User: A phenylalanine sits among isoleucines and charged side chains on the helical surface of my target, a ParB/Sulfiredoxin domain-containing protein from Candidatus Campbellbacteria. What does a minibinder need to fit this site?

The target is: MNNTYRPEFIKNSGLDFNWNKSKIWELKNIPIEDISVSEIEWQLDLLFWHDGDKKYCVSPRNVLIDIEKYPKHKDRIFTADTDFPIDLMRNLEGKLEILDGLHRLCRLVIEGRKEVKVRKISRDLIPMLID

The 94-residue starting binder is: MSEEETYRYKVTITKPGGEKEELKDAEVEVEQLSDTILRLTFKGKDGKEKTAIGFVSNGDKSRLKAVMMQYNPKKKRMEPRSATFDLVSAELSQ

The two are predicted to dock like this:
């Protein structure tokens, strides 16, 4: 029996496999392109983040609209290195999900960016991204 | 296409020390950045231009929660702080 519980919305978005961030960063020859924030801003509303011991109860948009309440997320957003493109992969429904860079996206939103630099990573590369 | 409009808002700004600053009736230029994200440009009490990033649901601009970069003199750096924009209600206004 699996003792780990994850909310259904997390199982259905952004977490269909585990990946190693360092392997993502090692990928070469993935073009950097600009996309509209509108294509990926839907993820600002997903409850990916935690508030202390309460898990999966905070969305990035919750943090952005009430930044004073979330000092750890505020710090992560403020110190995010936006020189790195946001890494995306299409999910099984064909939507672009963030593999890496959600705090970077929040920083770019605060800066008023309409477009963001991304890498669209093919699902064919999943075997290269797992341990 | 981007769309810019001008609105009158009561603006409440949380300063780095936690105190609130209120502008009772500010002229705010609103630019749509995305379906849910707005750039809000207005003049502060010091007469200087300020910019905030506001968030809208279902196109409702009557009350906006926003984030605004402000200088923290103790830390000697900019930091994001909360702001709110409440559409000015004038009785008999049309």
């Amino acid at each position: 029996m699996n003792n780990t519980y994850r909310p259904e919305f997390i199982k259905n978005s952004g977490l269909d496999f585990n990946w190693n961030k360092s392997k993502i960063w090692e990928l070469k020859n993935i073009p950097i392109e600009d996309i509209s924030v509108s294509e990926i801003e839907w993820q600002l509303d997903l409850l990916f983040w935690h508030d202390g011991d309460k898990k999966y109860c905070v969305s990035p948009r919750n943090v952005l609209i009430d930044i004073e309440k979330y000092p750890k997320h505020k710090d992560r957003i403020f110190t995010a290195d936006t020189d790195f493109p946001i890494d995306l992969m299409r999910n099984l429904e064909g939507k672009l999900e963030i593999l890496d860079g959600l705090h970077r996206l929040c920083r770019l939103v605060i800066e008023g960016r309409k477009e963001v630099k991304v890498r669209k990573i093919s699902r064919d590369l999943i075997p290269m991204l797992i341990d | 296409m981007s769309e810019e409009e001008t609105y009158r808002y009561k603006v409440t700004i949380t300063k780095p020390g936690g105190e609130k600053e209120e502008l009772k009736d500010a002229e705010v230029e609103v630019e749509q950045l995305s379906d849910t994200i707005l750039r809000l440009t207005f003049k502060g009490k010091d007469g200087k231009e300020k910019t905030a990033i506001g968030f809208v649901s279902n196109g409702d601009k009557s009350r906006l929660k926003a984030v605004m970069m402000q200088y923290n003199p103790k830390k000697k750096r900019m930091e994001p702080r909360s702001a709110t924009f409440d559409l000015v209600s004038a009785e008999l206004s049309q």

Advisor: The binder lays its strands across the target's helices and a neighboring loop. Every structure and binding effect here comes from computation, not from measurement in a laboratory. Each candidate is built from the incumbent, the best design so far, and compared with it.

User: Binder Phe55 rests against target Leu64, Ile65 and Val109, while binder Arg81 forms a salt bridge with target Glu68, near Lys74. What do Phe55Tyr and Arg81Glu do together?

Advisor: They are predicted to be severely damaging. No reliable bound arrangement emerges. A hydroxyl may suit the nonpolar patch poorly, and glutamate may repel Glu68, but the two effects cannot be separated.

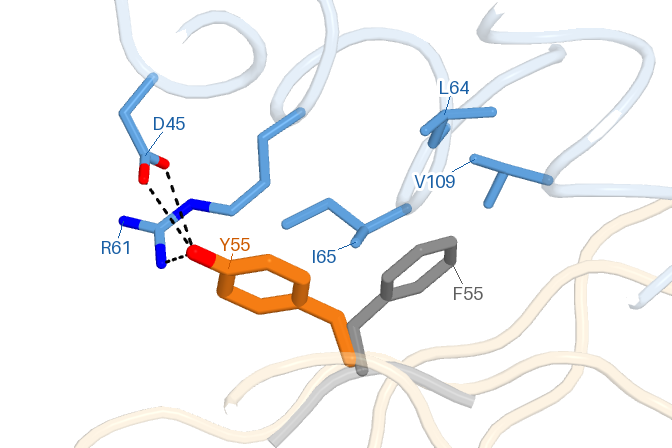
Phe55Tyr near target Asp45, Arg61, Leu64, Ile65 and Val109, with the old side chain gray, the new one orange and target residues blue. Each close-up shows one of several predicted models, with close polar atoms joined by dashes; the discussion ignores those that don't recur across predictions.

User: Binder Met78 only grazes target Phe78. How does Met78Ile fare?

Advisor: It is expected to hurt. Isoleucine makes the same marginal contact, so the contacts do not explain the loss.

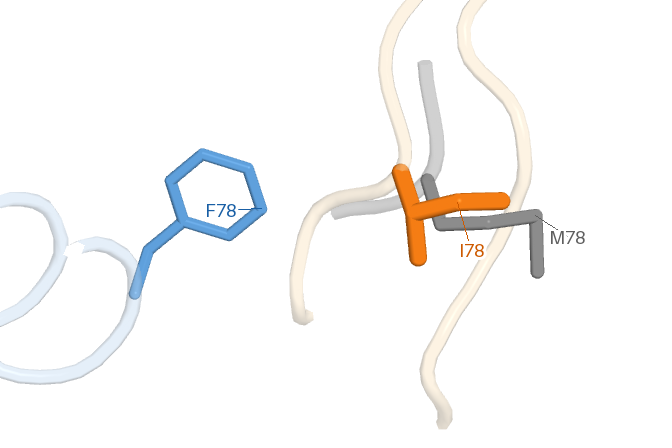
Met78Ile beside target Phe78.

User: Binder Ser82, on the seventh strand, lies against target Glu68 and hydrogen-bonds to it through the backbone. What about Ser82Asp?

Advisor: The calculation strongly disfavors it. Aspartate keeps those contacts and adds a hydrogen bond to the backbone of target Ile67, but it brings a negative charge close to target Asp66 and Glu68. Repulsion probably outweighs the extra bond.

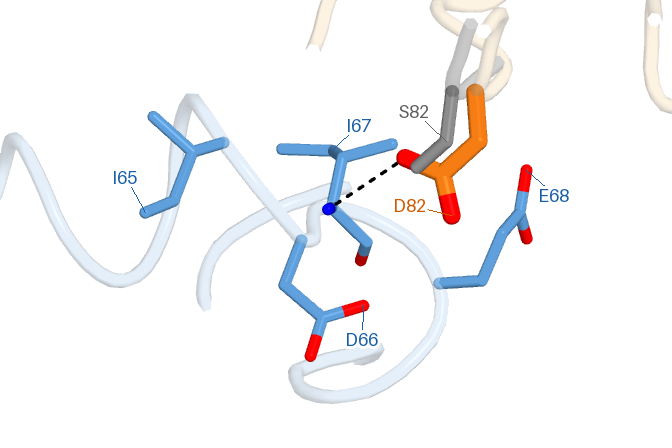
Ser82Asp with target Ile65, Asp66, Ile67 and Glu68.

User: Binder Ile37 touches target Val109, and binder Ile53 touches target Ile110 and Gly112. What happens with Ile37Glu plus Ile53Thr?

Advisor: This pair is predicted to diminish binding sharply, and the candidate cannot be placed on the target with confidence. Both substitutions put polar groups where hydrocarbon meets the target. Burying such groups strips them of water, which plausibly spoils the interface, though neither substitution can be blamed individually.

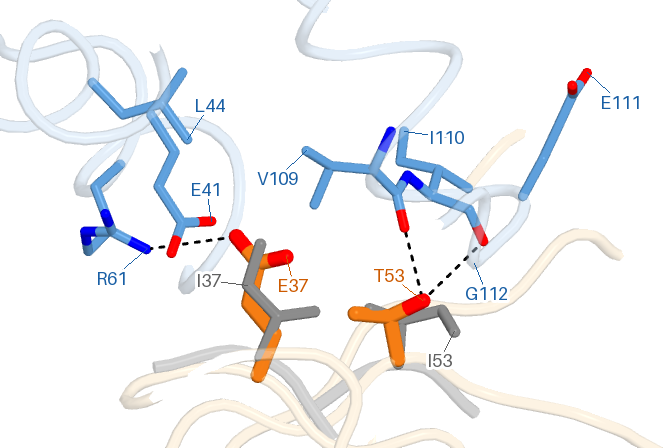
Ile37Glu and Ile53Thr with target Glu41, Leu44, Arg61, Val109, Ile110, Glu111 and Gly112.

User: Back at binder Ser82, with its backbone bond to target Glu68, what does Ser82Ile do?

Advisor: It is predicted to be deleterious. Isoleucine merely brushes the target from Leu64 to Ile67, without serine's hold on Glu68. Binder Arg81 also loses its salt bridge, although binder Ser34 gains contact with target Ser38. Perhaps this spot suits a small, uncharged residue, which would fit the aspartate result too.

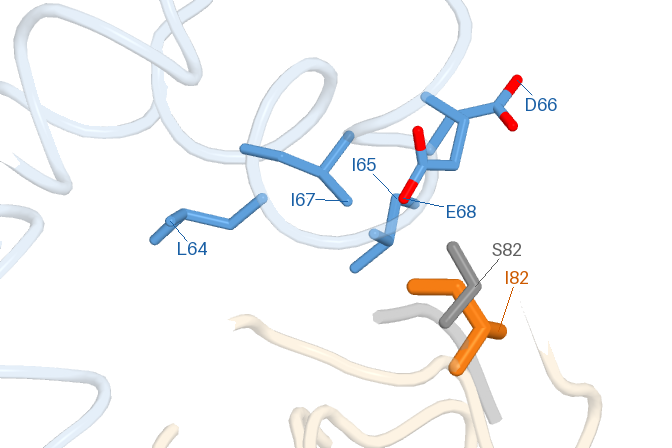
Ser82Ile alongside target Leu64 through Glu68.

User: Binder Phe55 covers target Leu64, Ile65 and Val109, and binder Val67, on the next strand, meets target Ile110. What comes of Phe55Glu with Val67Ile?

Advisor: The combination is heavily disfavored by the calculation, which finds no dependable way to seat the binder. Swapping an aromatic ring for a charge against nonpolar side chains looks like the greater disturbance, since isoleucine adds only one carbon to valine. That remains an inference, because the two substitutions come together.

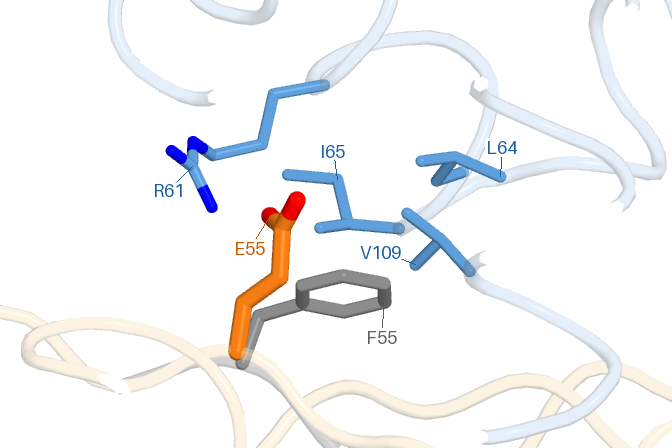
Phe55Glu, overlaid on the earlier design's pose, with target Arg61, Leu64, Ile65 and Val109.

User: Binder Leu33 sits against Gly112 and Lys114 in the target's loop. How about Leu33Arg?

Advisor: It is expected to hurt badly. Arginine keeps only the Gly112 contact. Binder Arg39 loses its hydrogen bond to that glycine's backbone, binder Ile53 trades Gly112 for target Val109, and binder Phe55 loses Val109. A long, positive side chain near Lys114 may unsettle this whole edge. The starting design remains the incumbent.

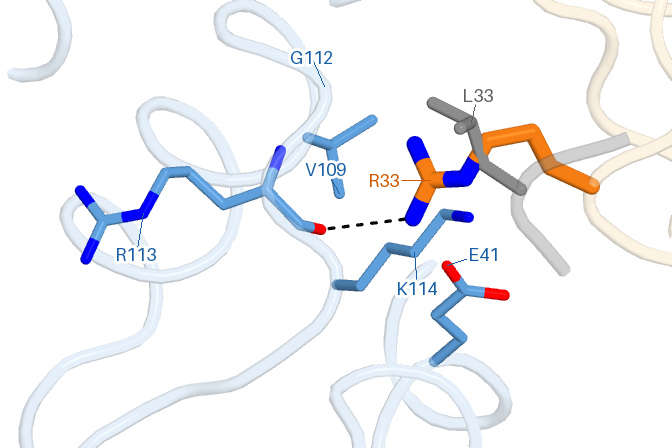
Leu33Arg with target Glu41, Val109, Gly112, Arg113 and Lys114.

User: Binder Pro80, on the seventh strand, contacts target Ile67, Lys74 and Phe78. What is the prediction for Pro80Phe?

Advisor: It is predicted to boost binding, and this candidate becomes the incumbent. Phenylalanine keeps proline's partners and also reaches target Ile77 and Ile110. Elsewhere, binder Ile53 gains target Val109, binder Val67 gains target Ile67, and binder Met78 settles against target Phe78.

There is a price at target Glu68, which loses both its salt bridge with binder Arg81 and its backbone hydrogen bond with binder Ser82, though Arg81 is also no longer near the like charge of target Lys74. The larger ring probably fills a nonpolar space between the helices that proline only partly covers, and that packing seems to outweigh the lost polar contacts.

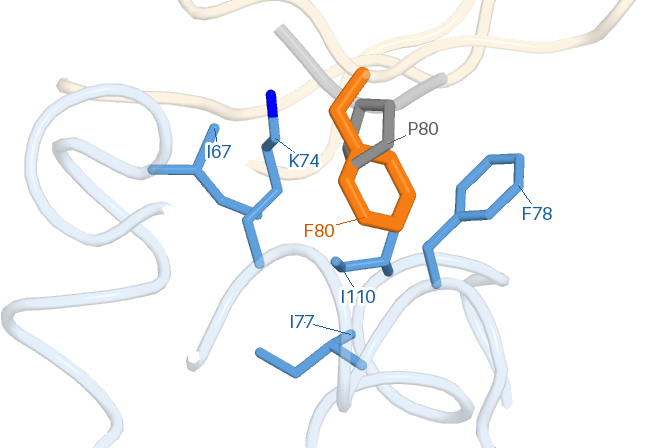
Pro80Phe among target Ile67, Lys74, Ile77, Phe78 and Ile110.

User: Binder Arg63, on the sixth strand, has no consistent contact with the target. With Phe80 now in the binder, what does Arg63Val do?

Advisor: It is predicted to be neutral. Valine does not engage the target either, which is presumably why removing the charge matters so little. The incumbent keeps its arginine.

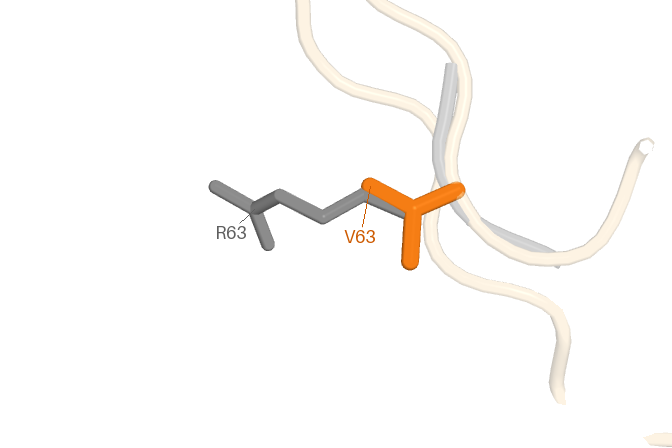
Arg63Val on the binder, with no target residue close enough to be drawn.

User: Binder Glu22 lies on the second strand and binder Val56 in a loop, and neither makes a lasting contact with the target. How do Glu22Ile and Val56Ile fare?

Advisor: The pair is predicted to be tolerated, leaving the candidate about level with the incumbent. Neither isoleucine finds a partner on the target, and extra hydrocarbon probably offers little without a surface to cover. This candidate is not carried forward.

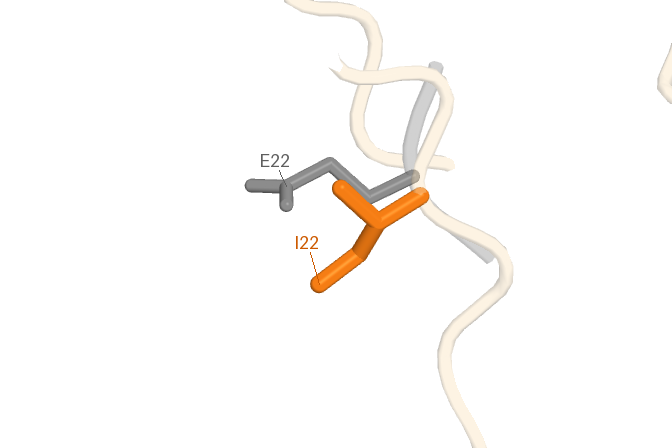
Glu22Ile on the binder, with no target residue near enough to show.

User: Binder Ser34, on the third strand, hydrogen-bonds to target Glu41, whereas binder Val56 has no regular partner on the target. What about Ser34Ala together with Val56Ile?

Advisor: This combination is predicted to be advantageous, and both substitutions join Phe80 in the new incumbent. Alanine gives up the hydrogen bond and nestles against target Val37 and Ser38. Its neighbor, binder Asp35, now lies against Glu41 and forms a backbone hydrogen bond with it, so the glutamate gains a replacement partner. Binder Ile56 still has no steady contact.

A small nonpolar side chain may let this end of the strand sit more snugly on the helix. Ser34Ala is the likelier source of the gain, since Val56Ile also appears in the preceding neutral pair, but no candidate tests the alanine alone.

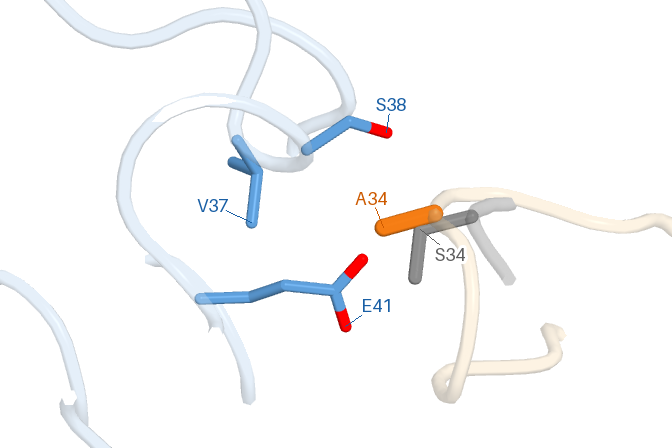
Ser34Ala next to target Val37, Ser38 and Glu41.

User: Binder Lys24 and Glu91 are loop residues without any persistent target contact. What happens with Lys24Asp and Glu91Asn?

Advisor: They are expected neither to help nor to hurt. The new side chains also stay out of the interface, so reversing one charge and removing another apparently has little net effect there. The incumbent is unchanged.

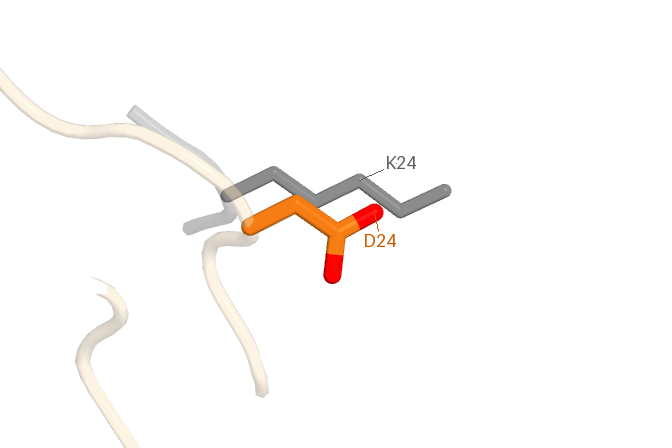
Lys24Asp on the binder, with no target residue within drawing range.

User: In the incumbent, binder Met78 rests on target Phe78, while binder Asp25 sits in a loop with no stable target contact. How does Asp25Gly plus Met78Asp compare?

Advisor: The calculation has no real preference between this candidate and the incumbent, which stays. Gly25 forms no steady contact, and Asp78 only skims the target's ring. The methionine's packing may be worth little, although one substitution could be masking the other.

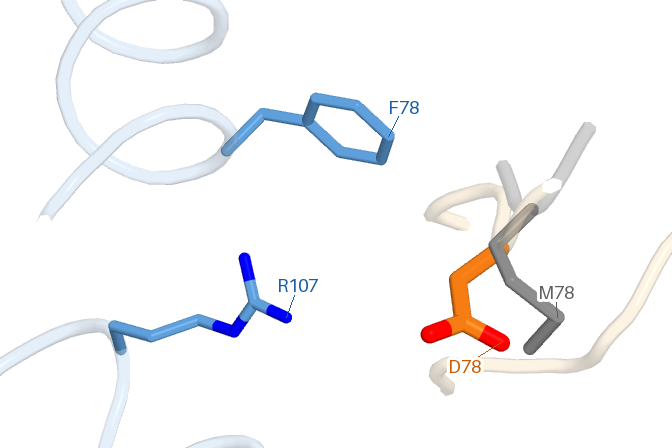
Met78Asp near target Phe78 and Arg107.

User: And Met78Asp by itself, again replacing the binder methionine that leans on target Phe78?

Advisor: That too is predicted to be neutral, so the methionine is retained. Aspartate again makes only glancing contact with Phe78, and binder Met69 loses its contact with target Ile110. Neither contact seems essential in this design. The earlier loss with Met78Ile, in a binder that still has Pro80, remains unexplained, so it would be unsafe to conclude that this position accepts anything.

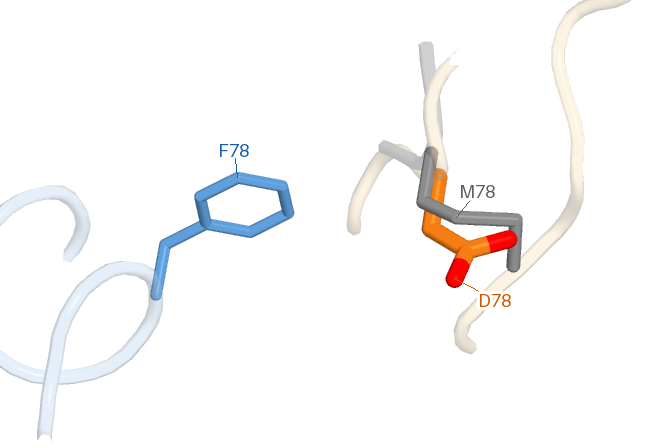
Met78Asp beside target Phe78.

User: Binder Phe55 still spans target Leu64, Ile65 and Val109. What does Phe55Ala do?

Advisor: It is predicted to diminish binding and is not kept. Alanine holds on to Leu64 and makes a backbone hydrogen bond to target Arg61, and binder Thr36 gains packing against that arginine. The short side chain no longer reaches Ile65 or Val109, however. Because this substitution comes alone, it is the clearest evidence for the value of the ring, probably as a cover for that nonpolar patch. The tyrosine and glutamate candidates are consistent with a need for both bulk and nonpolar character, though each carries a second change.

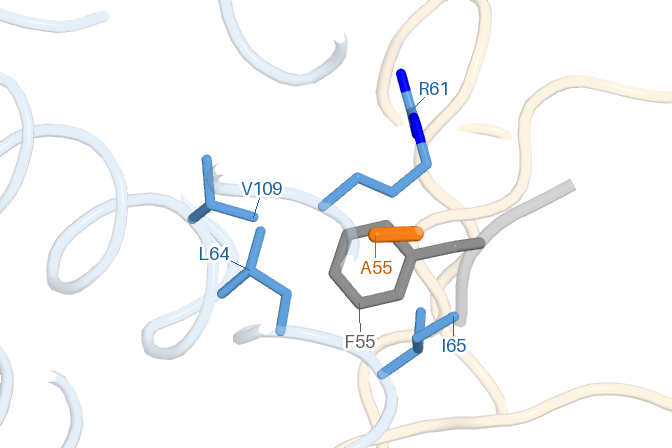
Phe55Ala with target Arg61, Leu64, Ile65 and Val109.

User: Binder Ala34 touches target Val37 and Ser38, and binder Phe80 touches target Ile67, Lys74, Ile77, Phe78 and Ile110. What follows from Ala34Ser with Phe80Pro?

Advisor: Restoring these two starting residues is predicted to be strongly deleterious. Serine regains its hydrogen bond to target Glu41, while binder Asp35 loses its hold on that residue. Proline falls short of target Ile77 and Ile110. Binder Arg81 recovers its salt bridge with target Glu68, and binder Met69 meets target Phe78 again, but these evidently do not compensate.

Since the binder still carries Ile56, the result points to Ala34 and Phe80 jointly as the source of the incumbent's advantage, probably through their packing, without dividing the credit between them.

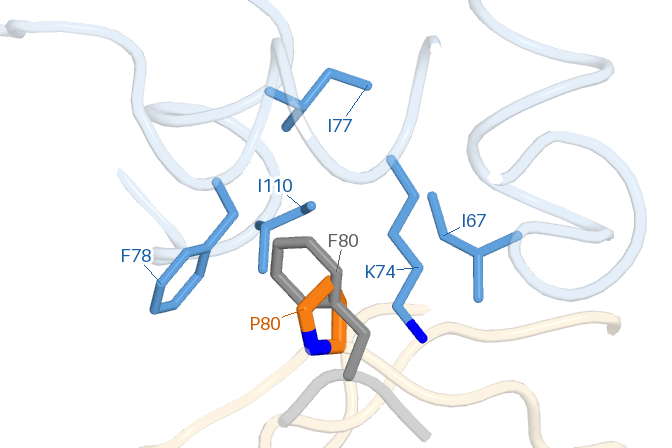
Phe80Pro among target Ile67, Lys74, Ile77, Phe78 and Ile110.

User: Which design comes out best overall?

Advisor: It is the incumbent carrying Ser34Ala, Val56Ile and Pro80Phe. The calculation favors it by a wide margin over the starting design, and its interface is predicted with confidence.

Its sequence is: MSEEETYRYKVTITKPGGEKEELKDAEVEVEQLADTILRLTFKGKDGKEKTAIGFISNGDKSRLKAVMMQYNPKKKRMEFRSATFDLVSAELSQ

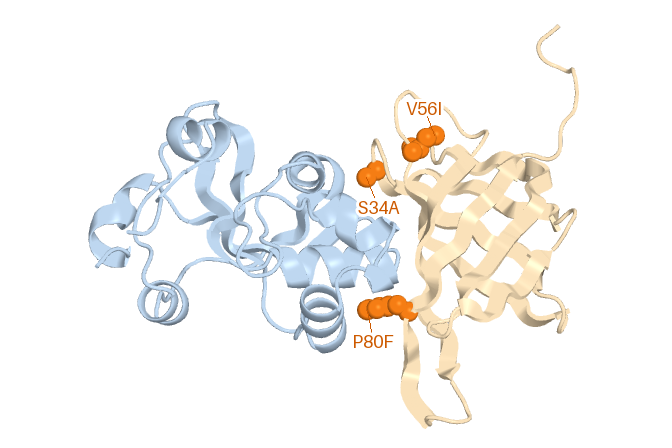
The whole final complex, with the target pale blue, the binder pale orange and the side chains changed by Ser34Ala, Val56Ile and Pro80Phe shown as orange spheres.

User: So what does this target want from a binder?

Advisor: The predictions favor a broad nonpolar face with two aromatic anchors. Binder Phe80 reaches target Ile67, Lys74, Ile77, Phe78 and Ile110, and binder Phe55 covers target Leu64, Ile65 and Val109. The smaller residues tried at these positions are disfavored. Binder Ile37, Ile53, Val67 and Met69 continue the nonpolar surface over target Val109 and Ile110, though their individual contributions are not isolated.

At the edge, the favored design has a small alanine at binder position 34, with binder Asp35 and Thr36 hydrogen-bonding to target Glu41. The target's loop is held by binder Leu33, by a hydrogen bond from binder Arg39 to the backbone of target Gly112, and by a salt bridge from binder Glu31 to target Lys114. The polar contacts with target Glu68 appear expendable when fuller packing replaces them.

The predictions argue against polar or charged groups in the nonpolar center, arginine at binder position 33, and aspartate or bulky isoleucine at binder position 82. Candidates that change only residues outside the interface make little predicted difference, so the better prospects lie in fitting side chains to the target's exposed nonpolar surface.